User: The target is the negative transcriptional regulator PadR, from Bacillota.

Target sequence: MRVLKYAILGLLRKGELSGYDITSYFKEELGQFWSAKHSQIYPELKKLTDEGFITFRTTIQGTKLEKKMYTLTDSGKQELHDWLIRHQPIPETVKDEFMLKAYFISCLSRQEASDLFKDQLQKRQAKLSDLQGSYEKLMASAEPMSFSSPDFGHYLVLTKALEREKNYVSWLESILAMIDKD

Starting minibinder sequence: HMTREEIDEEIDEIADEAFELRRSGGNDAAAEALRASLDQRMERVLDELEERGDEEARDQYQMVLELLERLRQ

The two are predicted to dock like this:
């Protein structure tokens, strides 16, 4: 299933964007939750154009830049909507290589296990700090957050990510207390 | 001379660094050195893509050219 397709269609919901605008969403706002590389995005834009879900107009900027400005077609709007209303099963497995290592912890000495968990804790704390900064920036507006807020979708994914990382940090701390006991 | 895969990886790396540099907003000597380095890497990639000349390379060329123009602003 081409989920990148629907991410791009969703970004175009409010008007035209350049390829640069689309990639910047994946590097900034959206990239905290859904990763995509430039090498993946531009082939998808071509495919969506060929399929008739998006179209573009070309503008010229500077001496050599031929900039494509993408918009949704009526078909693209319908395709996005049909995807959004489709109910979704719980995914079978979310892969986390650290948890696989944790499952085999008996292969490690106490010190090796402690070092492994301390390193992960530091990384998760840094991630949590980054997400907290993003949350503060999102909530800096004077407007109360509600279903009708234009940023409500961002609020949903950001608050869920915060909850996940807070729980991960708390769990790592509790396990380190167990490992370091004695 | 770069392979197709090396060009794709380089594009992804320079894009990540360019967006990070713009997000940080730095104007110190370290930021200027990084900006100059990214400029040179982008120019090299543009040359590699122009030499390839296929449809995908043309699309990538325009993407890299836009990154370069944005970095120079």

Expert: All structures and outcomes here are computed predictions, not measurements.

User: Binder E66, in helix 3, rests against target Y20 and forms a salt bridge with target K67. Does E66M reduce the predicted hold on the target?

Expert: Yes, the predicted hold is reduced, so the starting design remains the incumbent, the best so far. The variant has no reliable placement on PadR. Methionine could still lie against a ring but cannot pair with lysine, so the lost charge is a likely cause.

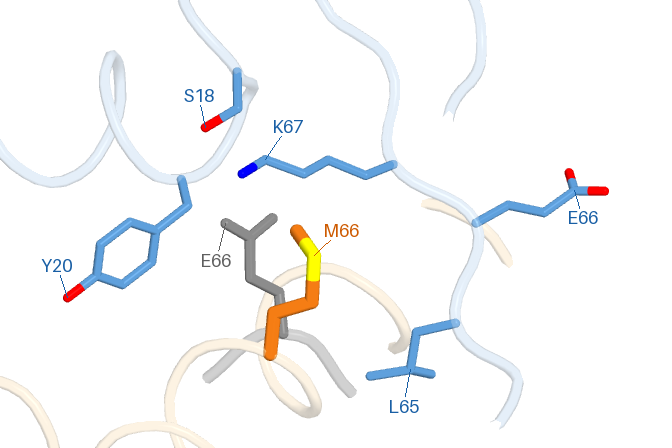
E66M near target S18, Y20, L65, E66 and K67, with the old side chain gray, the new one orange and target residues blue. Only one of the repeated predictions is pictured each time, with dashes for its possible hydrogen bonds; the description keeps to bonds found in a majority of the models.

User: In binder helix 1, A15 touches target H38, and F19 lies against target Y20, S24, K27 and H38. E56, in helix 3, grazes target P43. Does A15S/F19A/E56K reduce predicted affinity?

Expert: Yes, it reduces predicted affinity, and the bound arrangement becomes uncertain. Removing the broad phenylalanine ring plausibly costs packing, although the three effects cannot be separated.

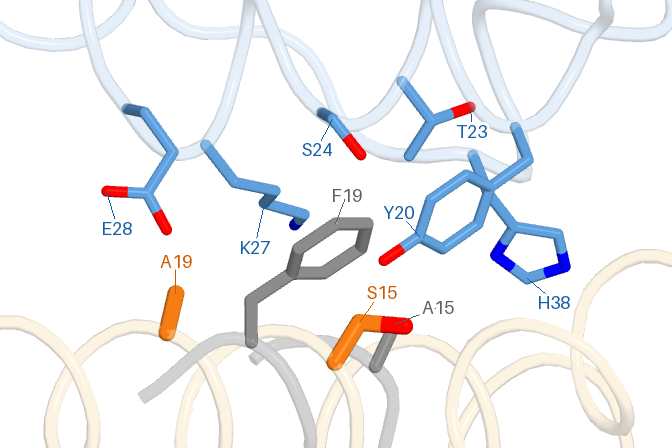
F19A and A15S near target Y20, S24, K27 and H38.

User: Binder E55, in helix 3, only brushes target K46. Does E55T improve predicted binding?

Expert: No, it is a predicted regression, with no dependable structure to inspect. So faint a contact explains little, but glutamate may attract nearby lysines from a distance, which neutral threonine cannot do.

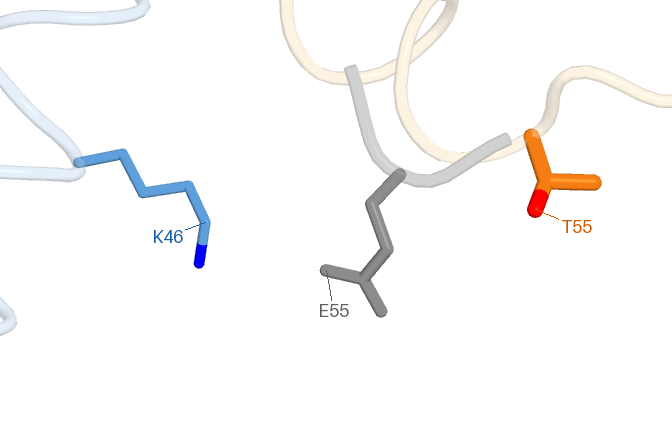
E55T laid onto the incumbent's pose, beside target K46.

User: Binder Q62, in helix 3, leans on target E66 and hydrogen-bonds to its backbone. Does Q62R loosen the modelled hold?

Expert: Yes, the modelled hold is weaker, and the binder cannot be placed with confidence. Arginine might seem a good partner for a glutamate, but this stretch of target also carries K64, K67 and K68, which may disfavor a long, positive side chain.

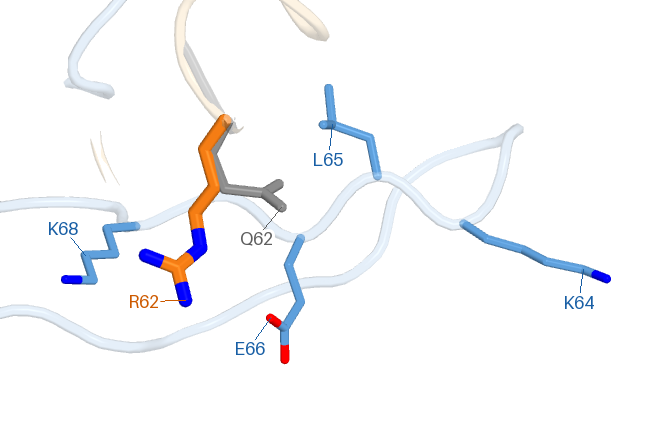
Q62R near target K64, L65, E66 and K68.

User: Binder D16, in helix 1, forms a salt bridge with target K27. In helix 3, E56 grazes target P43, while R70 rests on target Y20, close to the like charge of target K67. Does D16G/E56L/R70L lower computed affinity?

Expert: Yes, computed affinity falls sharply, and no trustworthy complex emerges. Glycine removes the salt bridge and tends to destabilize helices, which could outweigh any relief of repulsion at position 70. No single substitution can be blamed, however.

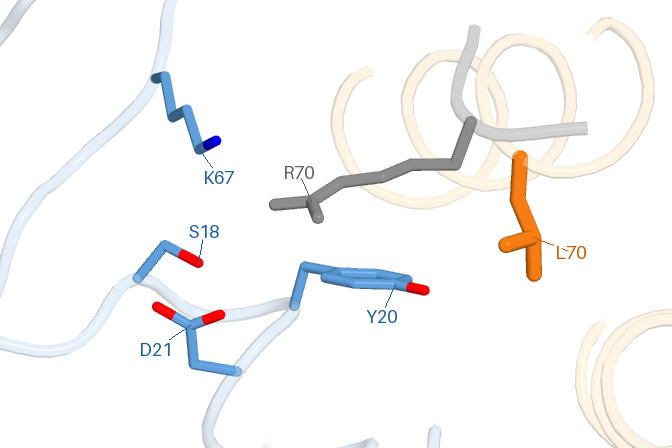
R70L near target S18, Y20, D21 and K67.

User: Back at binder Q62, with its hydrogen bond to the backbone of target E66, does Q62V represent an improvement in predicted binding?

Expert: Yes, a predicted improvement, and this variant becomes the incumbent. V62 sits against target K67, while the hydrogen bond disappears and binder L65 loses touch with target K64. A compact hydrophobic group probably suits the carbon stem of that lysine better than either glutamine or arginine does.

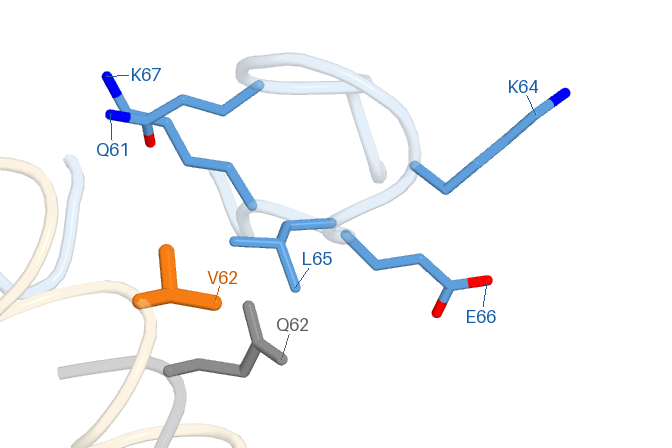
Q62V near target Q61, K64, L65, E66 and K67.

User: In this incumbent, binder E55 lightly touches target K46 and K68. Does E55Q weaken the predicted hold?

Expert: Yes, the predicted hold is reduced. Q55 only skims target K68, and elsewhere binder F19 loses target E28 and binder Q60 loses target H38. Glutamine keeps roughly the shape of glutamate without its charge, so together with E55T this suggests that the negative charge matters.

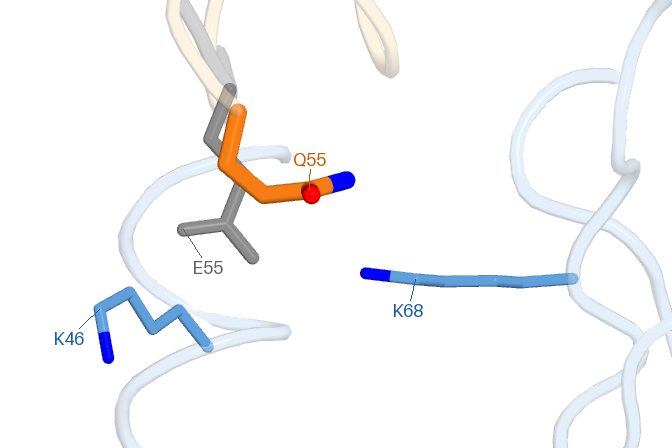
E55Q beside target K46 and K68.

User: Binder A15, in helix 1, now just reaches target K27. Does A15L reduce expected affinity?

Expert: No, it raises expected affinity, and A15L joins Q62V in the incumbent. L15 nestles against target T23, K27 and H38, although binder D16 stops packing against target K27, as does binder Q60 against target H38. Leucine favors helices and seems to fill space that alanine leaves empty.

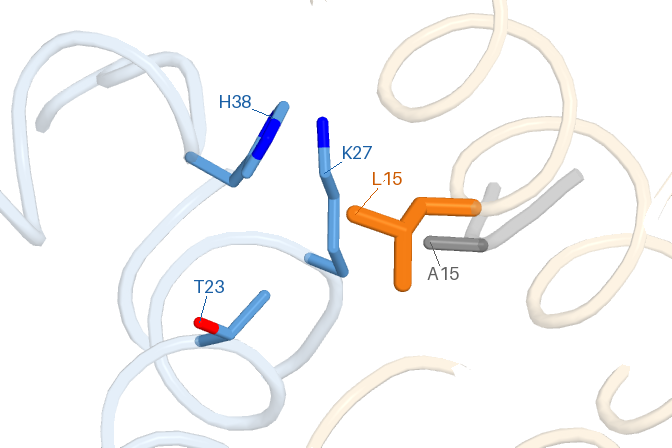
A15L among target T23, K27 and H38.

User: Binder R52, in helix 2, has no consistent contact with the target. Is R52I an improvement in modelled binding?

Expert: No, modelled binding is about the same, and the incumbent stays. I52 also finds no lasting partner, which probably explains the indifference. A salt bridge appears between binder R22 and target E28 without evident benefit.

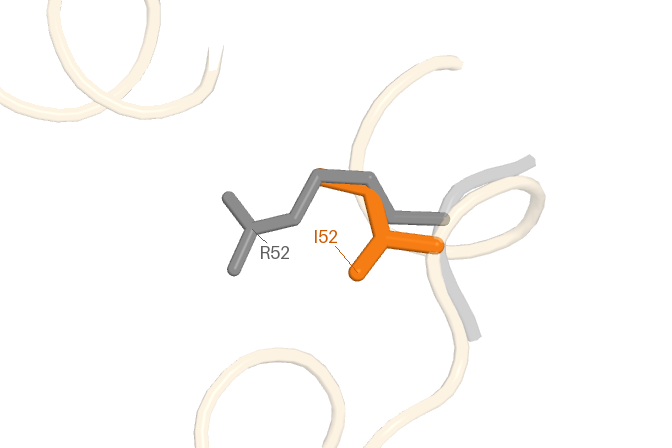
R52I, with no target residue near enough to draw.

User: Binder F19, in helix 1, now lies across target S24, K27 and E28. Does F19E reduce the computed hold?

Expert: Yes, the computed hold is greatly reduced. The ring's packing is gone, and E19 puts a negative charge beside target E28. Binder R22 gains a salt bridge to that glutamate and binder M63 reaches target T23, but lost packing and added repulsion apparently dominate.

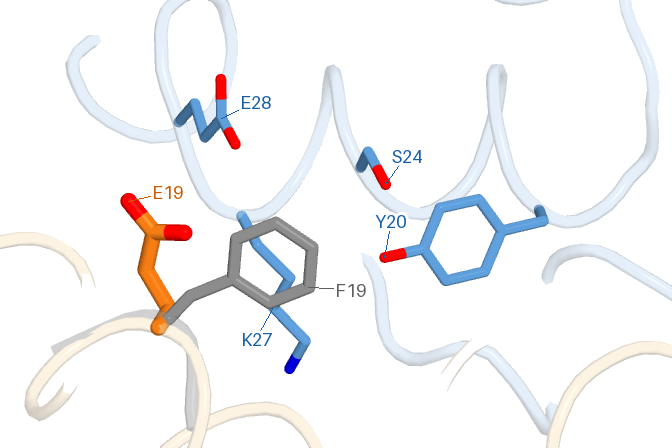
F19E near target Y20, S24, K27 and E28.

User: Binder R70, in helix 3, rests on target Y20. Does R70K reduce predicted affinity?

Expert: No, it leaves predicted affinity about as is, and the incumbent keeps R70. K70 rests on the same tyrosine, suggesting that either long, positive side chain can supply this contact.

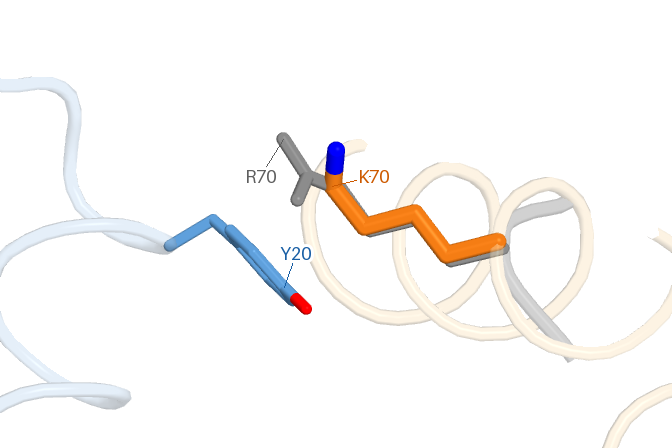
R70K beside target Y20.

User: Binder L15, in helix 1, contacts target T23, K27 and H38. In helix 3, M63 contacts target Y20, H38 and Y42, and L67 meets target Y20. Does L15F/M63R/L67I improve computed binding?

Expert: No, it is a computed regression. F15 adds target Y20 to its contacts, but R63 loses that ring, and I67 only skims it and target H38. Binder D12 shifts contacts from target H38 toward S39, binder D16 regains packing with target K27, and binder E55 loses a salt bridge to target K68. Poorer hydrophobic cover from helix 3 may be responsible, though no substitution is isolated.

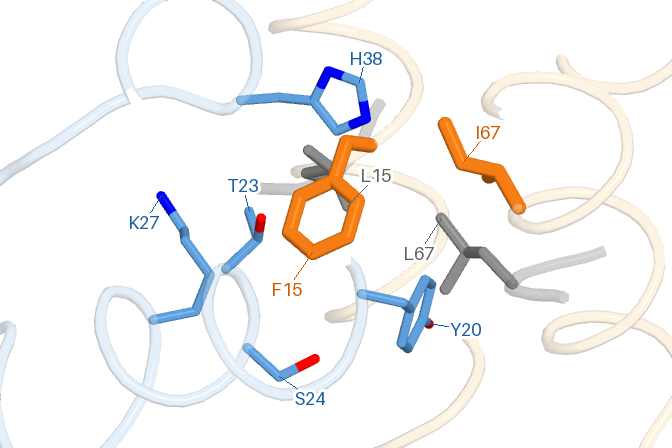
L15F and L67I near target Y20, T23, S24, K27 and H38.

User: Binder D28, in a loop, and E56, in helix 3, currently lack stable target contacts. Q60, also in helix 3, hydrogen-bonds to target H38. Does D28S/E56L/Q60I loosen the predicted hold?

Expert: No, the predicted hold becomes firmer, and all three enter the incumbent. L56 lies against target Y42 and P43, and I60 against target H38 and Y42, while S28 remains unengaged. Binder D8 gains a hydrogen bond to target H38, and binder D12 a salt bridge to target K27. Binder M63 leaves target H38, and binder E66 is no longer near the like charge of target D21.

The hydrophobic patch around target Y42 is a likely reason, but the credit belongs to the set. E56L also appears in the much poorer D16G/E56L/R70L, showing how little a combined result says about one member.

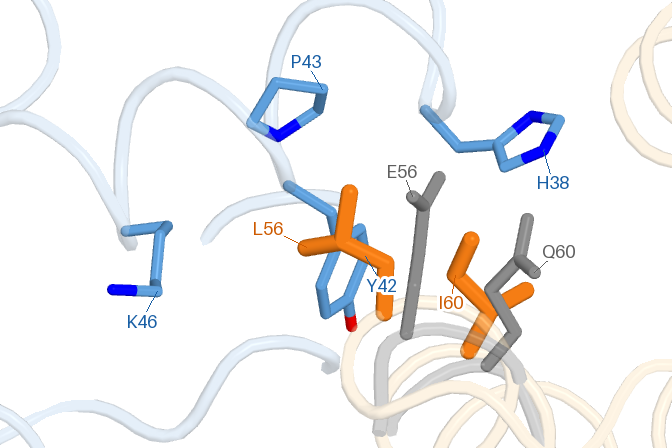
Q60I and E56L near target H38, Y42, P43 and K46.

User: Binder Q40, in helix 2, makes no persistent target contact. Does Q40A lower modelled affinity?

Expert: No, modelled affinity is essentially unchanged, and Q40A is not carried forward. Alanine makes no such contact either, and presumably preserves the helix.

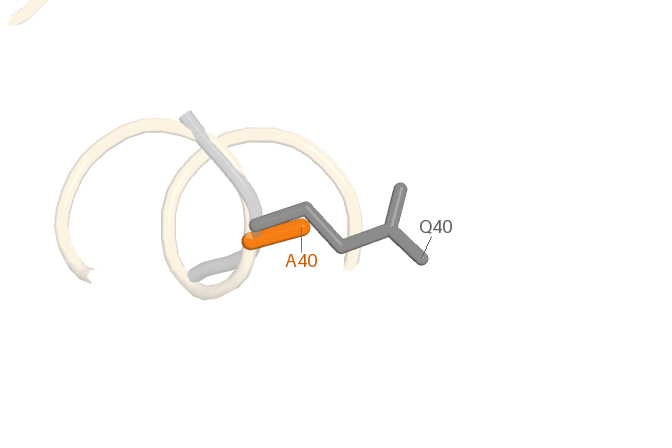
Q40A, with no target residue close enough to show.

User: Binder A29, V45 and R52 all lie in helix 2 without lasting target contacts. Does A29P/V45A/R52I improve predicted binding?

Expert: No, predicted binding is neither clearly better nor worse, so the incumbent stands. The new residues stay unengaged, though binder M63 regains target H38. Proline often disrupts helices, but may be tolerated here because it sits at the start of one.

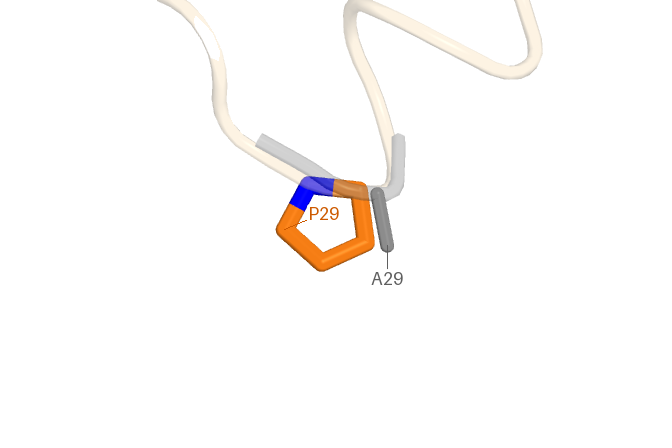
A29P, with no target residue within drawing range.

User: In binder helix 3, I60 touches target H38 and Y42, while E66 and L67 both touch target Y20. Binder E66 also pairs with target K67. Does I60G/E66Y/L67F reduce the expected hold?

Expert: Yes, the expected hold is far weaker, and the binder has no convincing position on the target. Glycine removes a packing side chain, tyrosine gives up the salt bridge, and two new rings may crowd target Y20. Any of these could contribute.

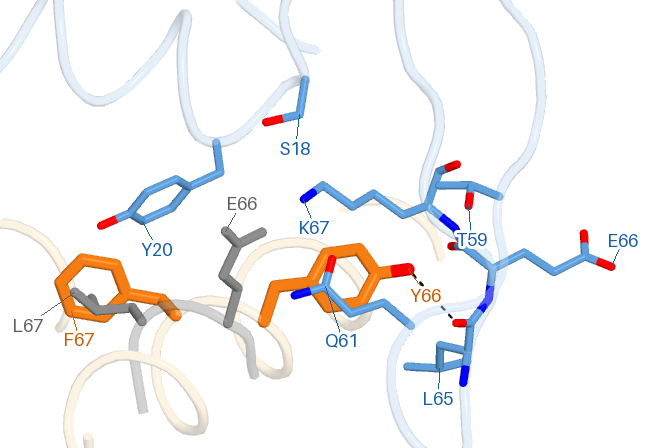
E66Y and L67F near target S18, Y20, L65, E66 and K67.

User: Which design is best overall?

Expert: The incumbent carrying A15L/D28S/E56L/Q60I/Q62V. It is predicted to bind far better than the starting design, with a confidently modelled interface.

Its sequence: HMTREEIDEEIDEILDEAFELRRSGGNSAAAEALRASLDQRMERVLDELEERGDELARDIYVMVLELLERLRQ

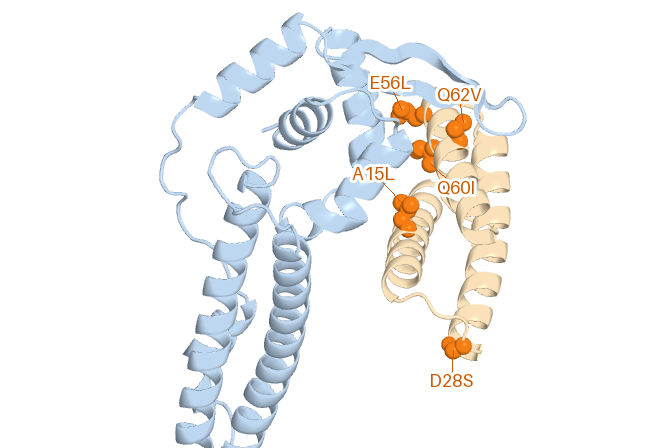
The whole final complex, with the target pale blue, the binder pale orange and side chains that differ from the start as orange spheres.

User: What does this target want from a binder?

Expert: The predictions favor hydrophobic contacts from helices 1 and 3, bordered by acidic residues facing the target's lysines. On helix 1, they favor leucine at 15 against target T23 and K27, and phenylalanine at 19 across target Y20, S24, K27 and E28. Binder D8, D12 and D16 add polar contacts with target H38 or K27, though none is tested alone.

On helix 3, they favor compact valine at 62 against target K67 and, as part of a combined change, leucine at 56 and isoleucine at 60 around target Y42. Binder M63, L67 and R70 cover target Y20, with lysine serving about equally at 70. Glutamates at 55 and 66 are preferred, pairing with target K68 and K67 respectively.

The predictions disfavor neutralizing those glutamates, an acid at 19 and arginine at 62. Combinations that put glycine in the contacting helices, or replace the hydrophobic residues around target Y20, also fare poorly. The helix 2 substitutions make little difference, so the predicted gains lie in closer packing along helices 1 and 3 with the salt bridges preserved.